# Fitting an antibody to the helices of a chemotaxis protein

An aspartate on one helix of our target draws hydrogen bonds from both chains of an antibody Fv, right beside a patch of valine, isoleucine and glycine. The target is a methyl-accepting chemotaxis protein from Asticcacaulis taihuensis. All structures and effects here come from a structure prediction model, and real binding may differ.

Target: MDSQSVAAAAEELTKSIQEISSQISGASAGIRSVVHMAETSSTEVSQLSGAVDKIGDILGMIQGIASQTNLLALNATIEAARAGDAGKGFAVVATEVKALADQTARATTEISQHIKEIRGSTDRAVASIGDIVNAITDVEASNTSIAAAVEEQSTATNEIASAFSMCRTPRPACRSTLSA

Starting antibody: VH: QVQLVQSGAEVKKPGSSVKVSCKASGGSIKLGILSWVRQAPGQGLEWMGWIFLFVDYTNYAQKFQGRVIITADESSNTAYMELNSLKSEDTAVYYCAKPVNVYDSSGSGGPVSLLKIWGQGTMVTVSS VL: DIVLTQTPLSLPVSLGDQASISCRSSQSLLDSDGSNSLHWYLQKPGQSPKLLIYKVSNRLSGVPDRFSGSGSGTDFTLKISRVEAEDLGVYFCSQSDHRHITTFGAGTKLELK

In silico complex, binder last:
């Protein structure tokens, strides 16, 4: 193998290494972009979790109000009974208020079930983001290792190219080393 | 490469609280889920909850809801598990653990996230 | 919640024996992708649990091929074809769901007769 063929091969390797180095830089930028997107998605999920918690609190208050209303309706029914015929119209209203309180309690229970399902879905979403961040971390580690290996290859290739570029001049020591 | 080192053994009285620390090295405590698992003497393993500091989100086992507080501090790269209102049945070794993705060699399906990195454990004894 | 029941709780063996450990789940562990989220750990005295097998039958790197797992749905088995001294300890089955909530079996102690 003559010195010109080796020098040409080293120049092709340098070009190939530069292209690989460019791809590594692009991959690093992509990794940072995906991490940023994961952070944004995480913030949105956290905000959803907070909103769901607030709805849960409001449902607790509504359930308390419905329970209180049910008790007031019961007391009104008792007082209507004490008033005899004079309380008949009042008894009808008390019964309707009690039915409304019961309906309210059932509705809040139904909404509470939906809140529970949303919390489960939120848990799954956060866990999935965890898996994604873990995978990105693995890719980043591999990319860093590849970058180090490429840098080492670049140094070695440049040394080879430099050594054989010197052999293009008519020097006896360079010629005897290669012609063996 | 990630290592988890826990605080030392503790002896506690019933009704008190304990706070166990878990310091990570070789990786960020923020960038992954960290789980707490306990093991009573001669018994099996019991999941207590996890924290994902990246999202600022915790998930607790229902059994421990209201008694356990899991926190983490990015600057010290350390997670904490605090268990309140201790009872004798809370005597156990407490572990922190992190999942690692395991990639299927056949290439079917996505990565499997499994508790693979474990701290050395912290013995907490609750006795009067 | 999911309960994992291991049998036997104690398994005395001689070196070179085949060992078989059963894990039964109160609910199917079959996921929508056809896989089962059942894993096996070994814990030696004074040590943290070490993962051996994930998703029923997949051995982690460095785990000898004398370990094999099988099963589907609710019934799972870990087999050791020829027990060696380093295999002694407590074996746990475990499952995790998509929320990273993990359940463990009570353990099976593999010990010398």
């Amino acid at each position: 193998m003559d010195s010109q063929s080796v020098a040409a091969a080293a120049e092709e390797l340098t070009k190939s290494i530069q292209e690989i180095s460019s791809q590594i830089s692009g991959a690093s930028a992509g990794i940072r972009s995906v991490v940023h997107m994961a952070e944004t998605s995480s913030t949105e999920v956290s905000q959803l979790s907070g909103a769901v918690d607030k709805i849960g609190d409001i449902l607790g208050m509504i359930q308390g109000i419905a329970s209180q209303t049910n008790l007031l309706a019961l007391n009104a029914t008792i007082e209507a009974a004490r008033a005899g015929d004079a309380g008949k119209g009042f008894a009808v209203v008390a019964t309707e208020v009690k039915a409304l309180a019961d309906q309210t309690a059932r509705a809040t229970t139904e909404i509470s079930q939906h809140i529970k399902e949303i919390r489960g879905s939120t848990d799954r979403a956060v866990a999935s983001i965890g898996d994604i961040v873990n995978a990105i971390t693995d890719v980043e580690a591999s990319n860093t290792s590849i970058a180090a290996a490429v840098e080492e290859q670049s140094t070695a290739t440049n040394e080879i190219a430099s050594a054989f570029s010197m052999c293009r001049t008519p020097r006896p020591a360079c010629r005897s080393t290669l012609s063996a | 490469q990630v290592q988890l080192v826990q605080s030392g053994a503790e002896v506690k009285k019933p009704g008190s609280s304990v706070k166990v620390s878990c310091k990570a090295s070789g990786g960020s405590i923020k960038l992954g889920i960290l789980s707490w698992v306990r093991q009573a003497p001669g018994q099996g393993l019991e999941w207590m909850g996890w924290i994902f500091l990246f999202v600022d989100y915790t998930n607790y086992a229902q059994k421990f809801q209201g008694r356990v507080i899991i926190t983490a501090d990015e600057s010290s790269n350390t997670a904490y598990m605090e268990l309140n209102s201790l009872k004798s049945e809370d005597t156990a070794v407490y572990y922190c653990a992190k999942p690692v993705n395991v990639y299927d060699s056949s290439g079917s399906g996505g990565p499997v996230s499994l508790l693979k990195i474990w701290g050395q454990g912290t013995m907490v004894t609750v006795s009067s | 919640d999911i309960v994992l029941t291991q049998t036997p709780l104690s398994l005395p063996v001689s070196l070179g024996d085949q060992a078989s450990i059963s894990c039964r789940s109160s609910q199917s562990l079959l996921d929508s992708d056809g896989s089962n989220s059942l894993h096996w750990y070994l814990q030696k005295p004074g040590q943290s649990p070490k993962l051996l097998i994930y998703k029923v039958s997949n051995r982690l790197s460095g785990v000898p091929d004398r370990f094999s797992g099988s099963g589907s749905g609710t019934d799972f088995t870990l087999k050791i074809s020829r027990v060696e001294a380093e295999d002694l300890g407590v074996y746990f089955c475990s499952q995790s769901d998509h929320r990273h909530i993990t359940t463990f079996g009570a353990g099976t102690k593999l010990e010398l007769k």

The prefixes H: and L: mark the antibody's heavy and light chains, each numbered sequentially; target residues, such as that aspartate, Asp131, have no prefix. Each mutant is compared with its parent, the best design so far, and its swaps carry forward only if it does better.

## The light-chain edge

Problem. Take asparagine in place of L:Ser37, alanine in place of L:Ser96 and serine in place of L:Arg99. Neither original serine steadily touches the target, while the arginine lies against Asp123 and Arg124. What happens?

Solution. Predicted affinity decreases. The new serine keeps Arg124 but loses Asp123, perhaps for lack of reach and positive charge. Heavy-chain packing also shifts, and H:Asn101 loses its hydrogen bond to the Asp131 backbone.

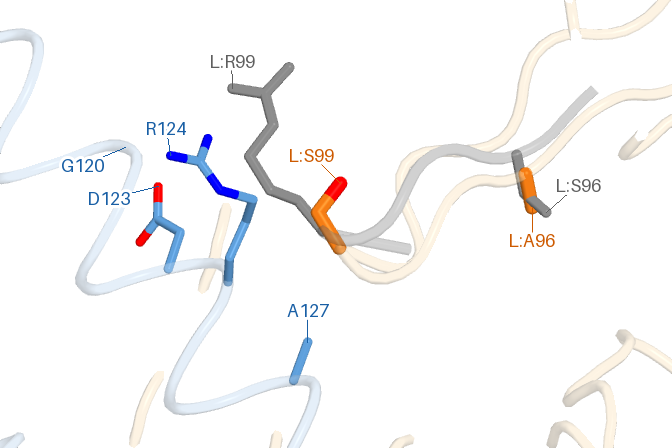
Serine in place of L:Arg99 and alanine in place of L:Ser96, with old side chains gray, new ones orange and target residues, including Asp123 and Arg124, blue. Here and below, any dashes link polar atoms that lie close in one sampled model; the discussion ignores those that don't recur across predictions.

## CDR-H2 and the nonpolar patch

Problem. H:Trp50 touches Val126; H:Phe52 covers Val126, Ile129, Gly130 and Val133; H:Tyr103 hydrogen-bonds to Asp138. How does a mutant fare with tyrosine, isoleucine and leucine in their respective places?

Solution. It is far less likely to bind, by the model, and has no reliable docked position. Gly130 lacks a side chain, so its surroundings may suit a flat ring better than branched isoleucine, though any of these swaps could contribute.

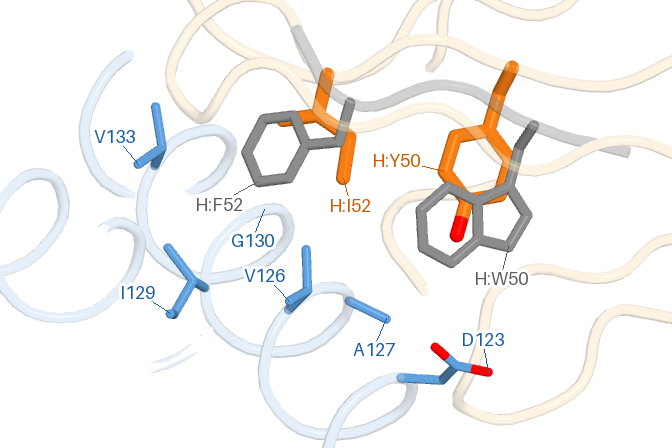
Isoleucine in place of H:Phe52 and tyrosine in place of H:Trp50, near Val126 and Gly130.

Problem. What about isoleucine in place of H:Trp50, leucine in place of H:Val55 and tyrosine in place of H:Asn101? The tryptophan meets Val126, the valine Ser42 and Val126, and the asparagine the Asp131 backbone.

Solution. These swaps are predicted to destabilize the complex greatly, leaving its geometry uncertain. They plausibly disturb the fit around Val126 while removing a hydrogen-bonding amide.

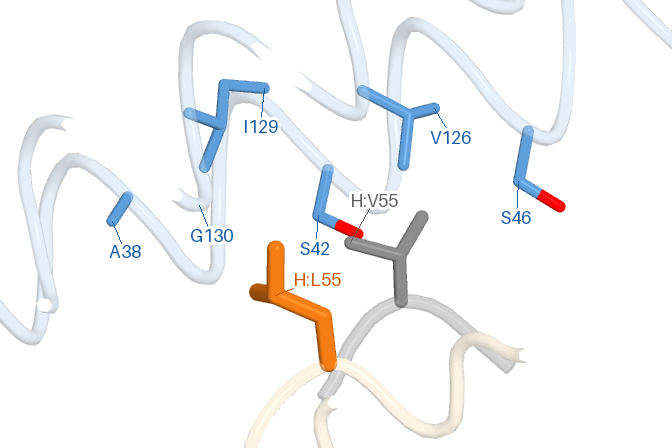
Leucine in place of H:Val55, near Ser42 and Val126.

Problem. Consider glycine in place of H:Leu31, asparagine in place of H:Tyr57 and phenylalanine in place of L:His98. The leucine touches Val133 and the histidine Arg124; the tyrosine rests on Thr122 and Val126 and hydrogen-bonds to Asp123. Which way does this go?

Solution. Predicted affinity decreases sharply, and the new contacts cannot be trusted. One possible cause is that asparagine is too short to supply both tyrosine's packing and its bond.

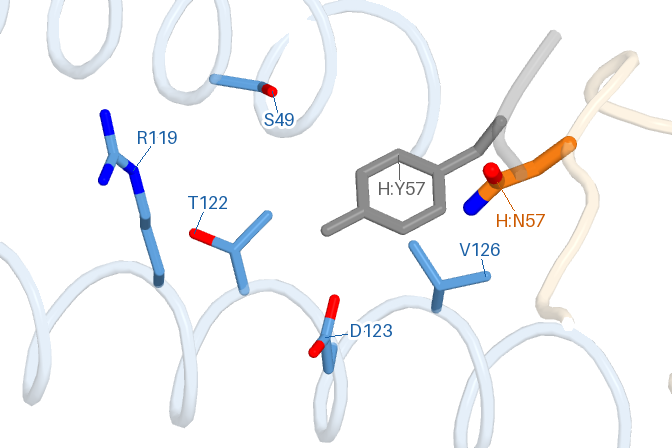
Asparagine in place of H:Tyr57, near Thr122, Asp123 and Val126.

Problem. H:Phe54 spans helices, touching Ala38, Glu39, Ser42, Ile129 and Val133. H:Val100 has no lasting contact, and L:His98 meets Arg124. What follows from asparagine, glutamine and isoleucine in their respective places?

Solution. The combination is predicted to be strongly deleterious. Isoleucine still meets Arg124 and glutamine finds no steady partner, but asparagine only grazes Glu39 and Ser42. Packing is also lost between H:Phe52 and Val133, H:Val55 and Val126, and H:Tyr103 and Asp138, suggesting that the ring helps seat its neighbours.

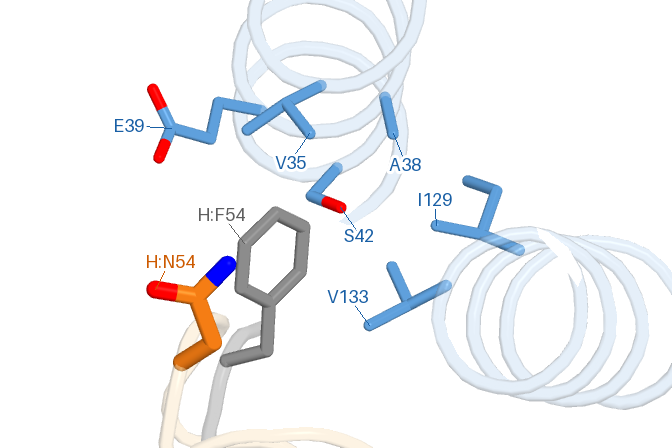
Asparagine in place of H:Phe54, near Glu39, Ser42 and Ile129.

## The aspartates bordering the patch

Problem. Suppose we have arginine in place of H:Tyr57, isoleucine in place of H:Tyr103 and alanine in place of L:His98. The tyrosines bond to Asp123 and Asp138, respectively, and the histidine touches Arg124. What do you expect?

Solution. This set is predicted to diminish binding severely, with no dependable arrangement of the complex. Arginine could complement Asp123, but charge apparently cannot make up for the rings and hydroxyls removed.

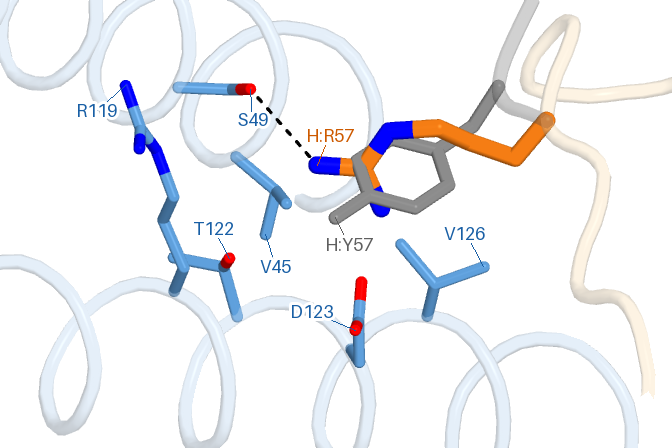
Arginine in place of H:Tyr57, near Thr122 and Asp123.

Problem. H:Val55 sits against Ser42 and Val126, H:Val100 has no steady partner, and H:Tyr103 bonds to Asp138. What if tyrosine, asparagine and histidine take their places, in that order?

Solution. By the model, binding becomes much less likely, and the docking is unresolved. Tyrosine may crowd the space between helices, while histidine may fall short of Asp138.

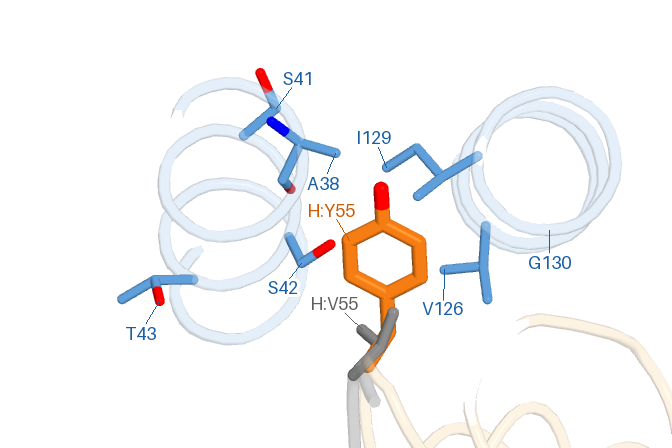
Tyrosine in place of H:Val55, overlaid on the parent's pose near Ser42 and Val126.

Problem. Now take glutamine in place of H:Val55, tyrosine in place of H:Asn101 and valine in place of H:Tyr103. This alters the packing at Ser42 and Val126 and the hydrogen-bond partners of Asp131 and Asp138. With what result?

Solution. Predicted affinity decreases steeply. Without a credible structure, we can only infer that glutamine suits Val126 poorly or that the original hydrogen bonds are missed.

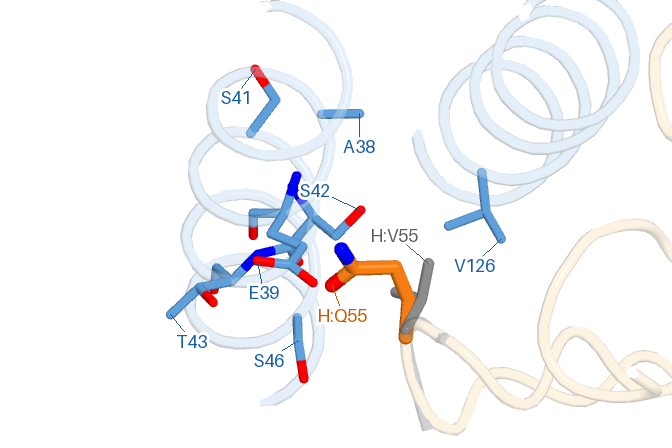
Glutamine in place of H:Val55, overlaid on the parent's pose near Ser42 and Val126.

Problem. H:Phe52 covers the patch around Gly130, H:Val100 makes no regular contact, and L:His100 touches Ala127 and bonds to Asp131. How do leucine, threonine and leucine perform in their respective places?

Solution. Together they are predicted to be highly deleterious, and the antibody's placement is uncertain. Leucine offers neither phenylalanine's flat face nor histidine's hydrogen bonding, and either loss could matter.

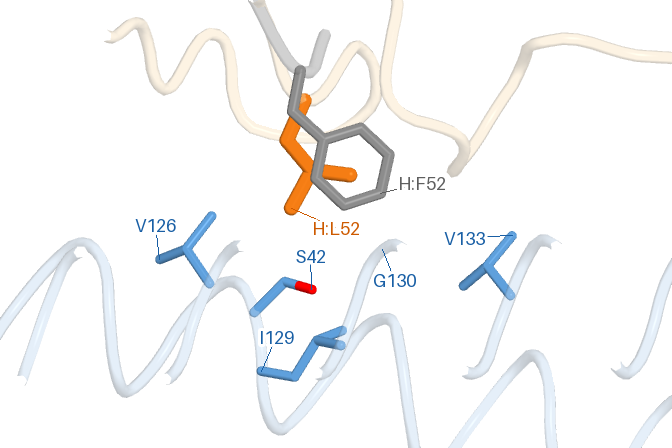
Leucine in place of H:Phe52, near Val126, Gly130 and Val133.

Problem. What of tyrosine in place of H:Phe54, glutamate in place of H:Pro99 and phenylalanine in place of H:Tyr103? In the parent these positions bridge the helices, brush Asn134 and bond to Asp138, respectively.

Solution. The swaps are predicted to destabilize the complex badly, and no clear pose emerges. A hydroxyl may be unwelcome between the helices yet needed at Asp138, and glutamate could be repelled by nearby aspartates.

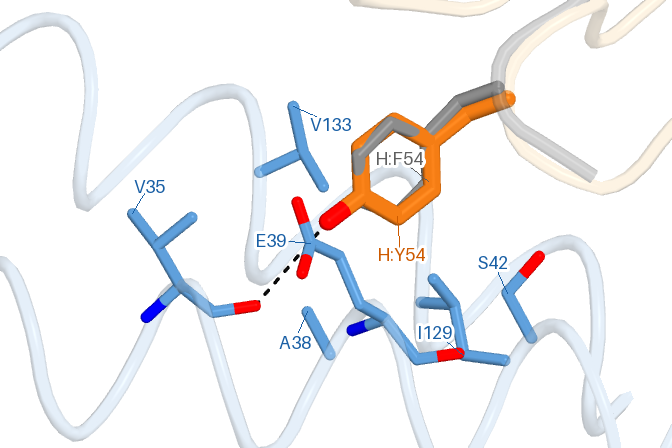
Tyrosine in place of H:Phe54, near Ala38, Ile129 and Val133.

Problem. H:Asn59 skims Asp123, H:Ser113 bonds to Asp131, and L:Arg99 lies along Asp123 and Arg124. What comes of glycine in place of each of the first two and serine in place of the third?

Solution. This mutant is much less likely to bind, by the model, which cannot place it firmly. Trimming these side chains probably deprives the aspartates of partners, and glycines may loosen the loops.

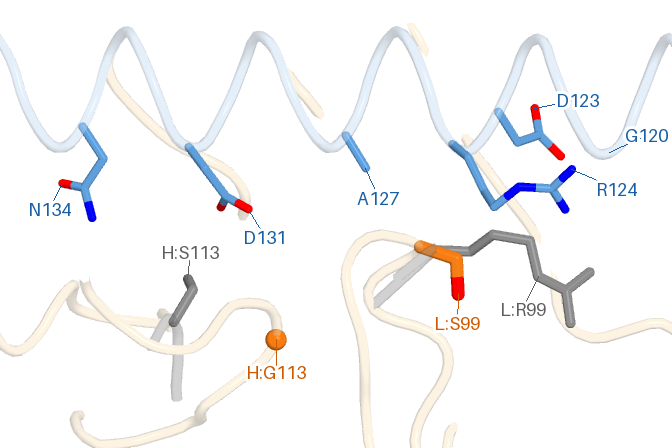
Serine in place of L:Arg99 and glycine in place of H:Ser113, with Asp123, Arg124 and Asp131.

## Along the helix from Asn134 to Arg124

Problem. Take lysine in place of H:Leu31, isoleucine in place of H:Leu34 and isoleucine in place of H:Pro99. The first position touches Val133, the second has no steady target contact, and the third brushes Asn134. What happens?

Solution. Predicted affinity increases, and this mutant becomes the parent. Lysine still touches Val133, while the H:Ile99 backbone hydrogen-bonds to Asn134. The H:Phe54 backbone gains a bond to Ser42, and H:Val55 reaches Ile129. Replacing proline frees the backbone and restores its amide hydrogen, which may help, although no swap is tested alone.

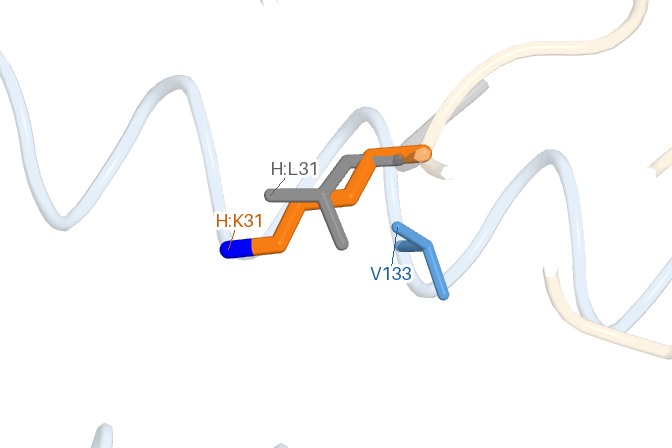
Lysine in place of H:Leu31, beside Val133.

Problem. In this parent, H:Phe52 covers the nonpolar patch, H:Asn101 bonds to Asp131 and touches Asn134, and L:Arg99 meets Asp123 and Arg124. What would isoleucine, tryptophan and proline do in their respective places?

Solution. They are predicted to diminish binding greatly, leaving no trustworthy contacts to inspect. Tryptophan may be too bulky here, proline may distort its loop, and the ring over Gly130 is gone again.

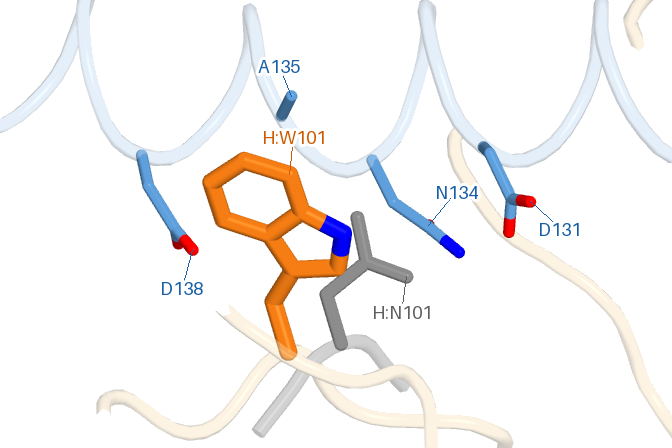
Tryptophan in place of H:Asn101, near Asp131 and Asn134.

Problem. Consider phenylalanine in place of H:Trp50, leucine in place of H:Tyr57 and tyrosine in place of H:Asn101. Both old rings touch Val126, H:Tyr57 also meets Ser49, Thr122 and Asp123, and the asparagine contacts Asp131 and Asn134. Your prediction?

Solution. Predicted affinity decreases markedly, and the pose is indeterminate. Leucine cannot hydrogen-bond to Asp123, which may contribute. Every mutant with a large ring at H:101 has fared poorly, though always alongside other swaps.

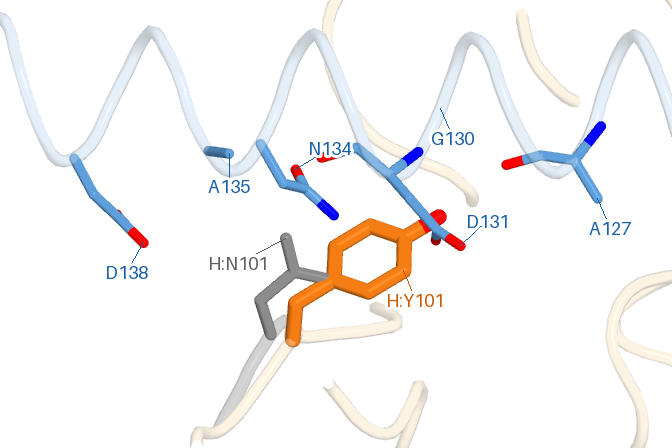
Tyrosine in place of H:Asn101, overlaid on the parent's pose near Asp131 and Asn134.

Problem. H:Ile99 bonds to Asn134 through its backbone, H:Leu115 has no lasting target contact, and L:His98 rests on Arg124. How do phenylalanine, proline and aspartate fare in their respective places?

Solution. The set is predicted to boost binding and carries forward. H:Phe99 keeps the backbone bond, and H:Lys98 now bonds to Asn134 as H:Asn101 stops packing there. H:Ile33 reaches Gly130, and L:Arg99 reaches Gly120. L:Asp98 lies against Arg124, where opposite charges may help, though no salt bridge appears between them and the heavy-chain swaps could matter as much.

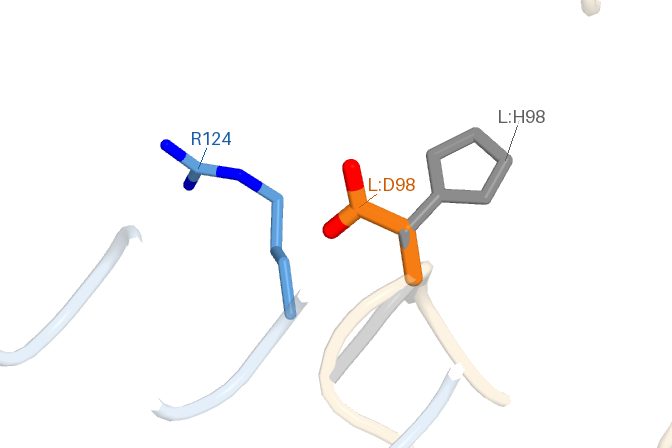
Aspartate in place of L:His98, beside Arg124.

Problem. What about tyrosine in place of H:Phe52, phenylalanine in place of L:Asp98 and isoleucine in place of L:His100? The outgoing residues meet, in turn, the nonpolar patch, Arg124, and Ala127 with Asp131.

Solution. This combination is predicted to be strongly deleterious, with no convincing bound structure. Possible causes are a hydroxyl buried against nonpolar residues, the lost charge near Arg124 and isoleucine's inability to bond to Asp131.

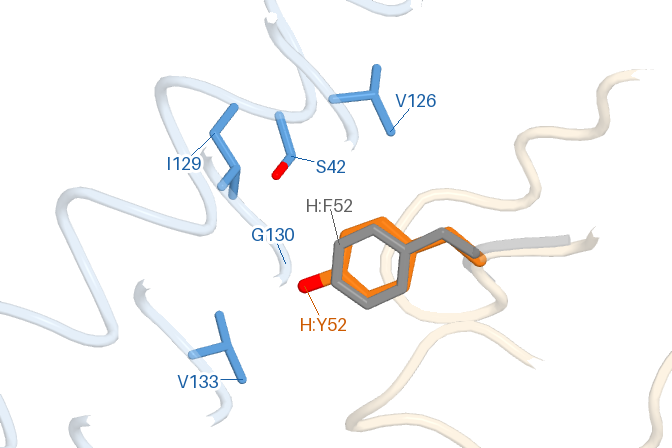
Tyrosine in place of H:Phe52, near Val126, Ile129 and Val133.

## The whole interface

The best design carries H:Lys31, H:Ile34, H:Phe99, H:Pro115 and L:Asp98. By the model, it is far more likely to bind than the starting antibody, and its interface is predicted with confidence.

Final antibody: VH: QVQLVQSGAEVKKPGSSVKVSCKASGGSIKKGIISWVRQAPGQGLEWMGWIFLFVDYTNYAQKFQGRVIITADESSNTAYMELNSLKSEDTAVYYCAKFVNVYDSSGSGGPVSLPKIWGQGTMVTVSS VL: DIVLTQTPLSLPVSLGDQASISCRSSQSLLDSDGSNSLHWYLQKPGQSPKLLIYKVSNRLSGVPDRFSGSGSGTDFTLKISRVEAEDLGVYFCSQSDDRHITTFGAGTKLELK

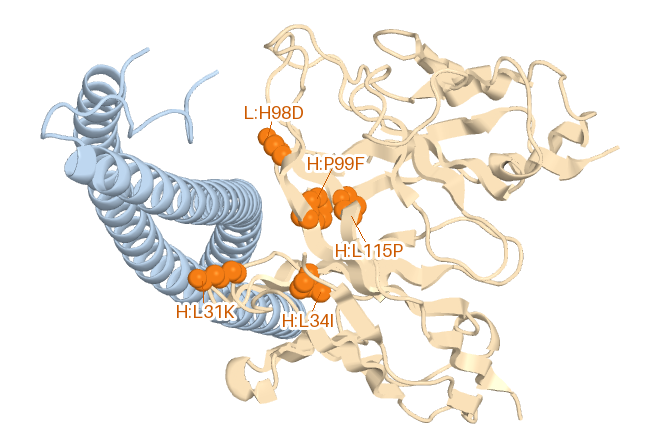
The final complex, with the target pale blue, the antibody pale orange and side chains that differ from the start as orange spheres.

What does this target want? The predictions favor aromatic cover for the patch from Val126 to Val133: tryptophan at H:50 and phenylalanines at H:52 and H:54, with compact valine at H:55. Around it they favor hydrogen-bond partners: H:Tyr57 for Asp123, H:Tyr103 for Asp138, H:Asn101, H:Ser113 and L:His100 for Asp131, and H:Lys98 and a non-proline backbone at H:99 for Asn134. At the edge, they favor L:Asp98 beside Arg124 and retain L:Arg99, which forms a salt bridge with Asp123 despite the like charge of Arg124 nearby.

Because the swaps come in groups, each single-position lesson is an inference. Still, the predictions argue against removing the central rings, adding hydroxyls to those phenylalanines, enlarging H:55 or H:101, and stripping the target's aspartates of their polar partners.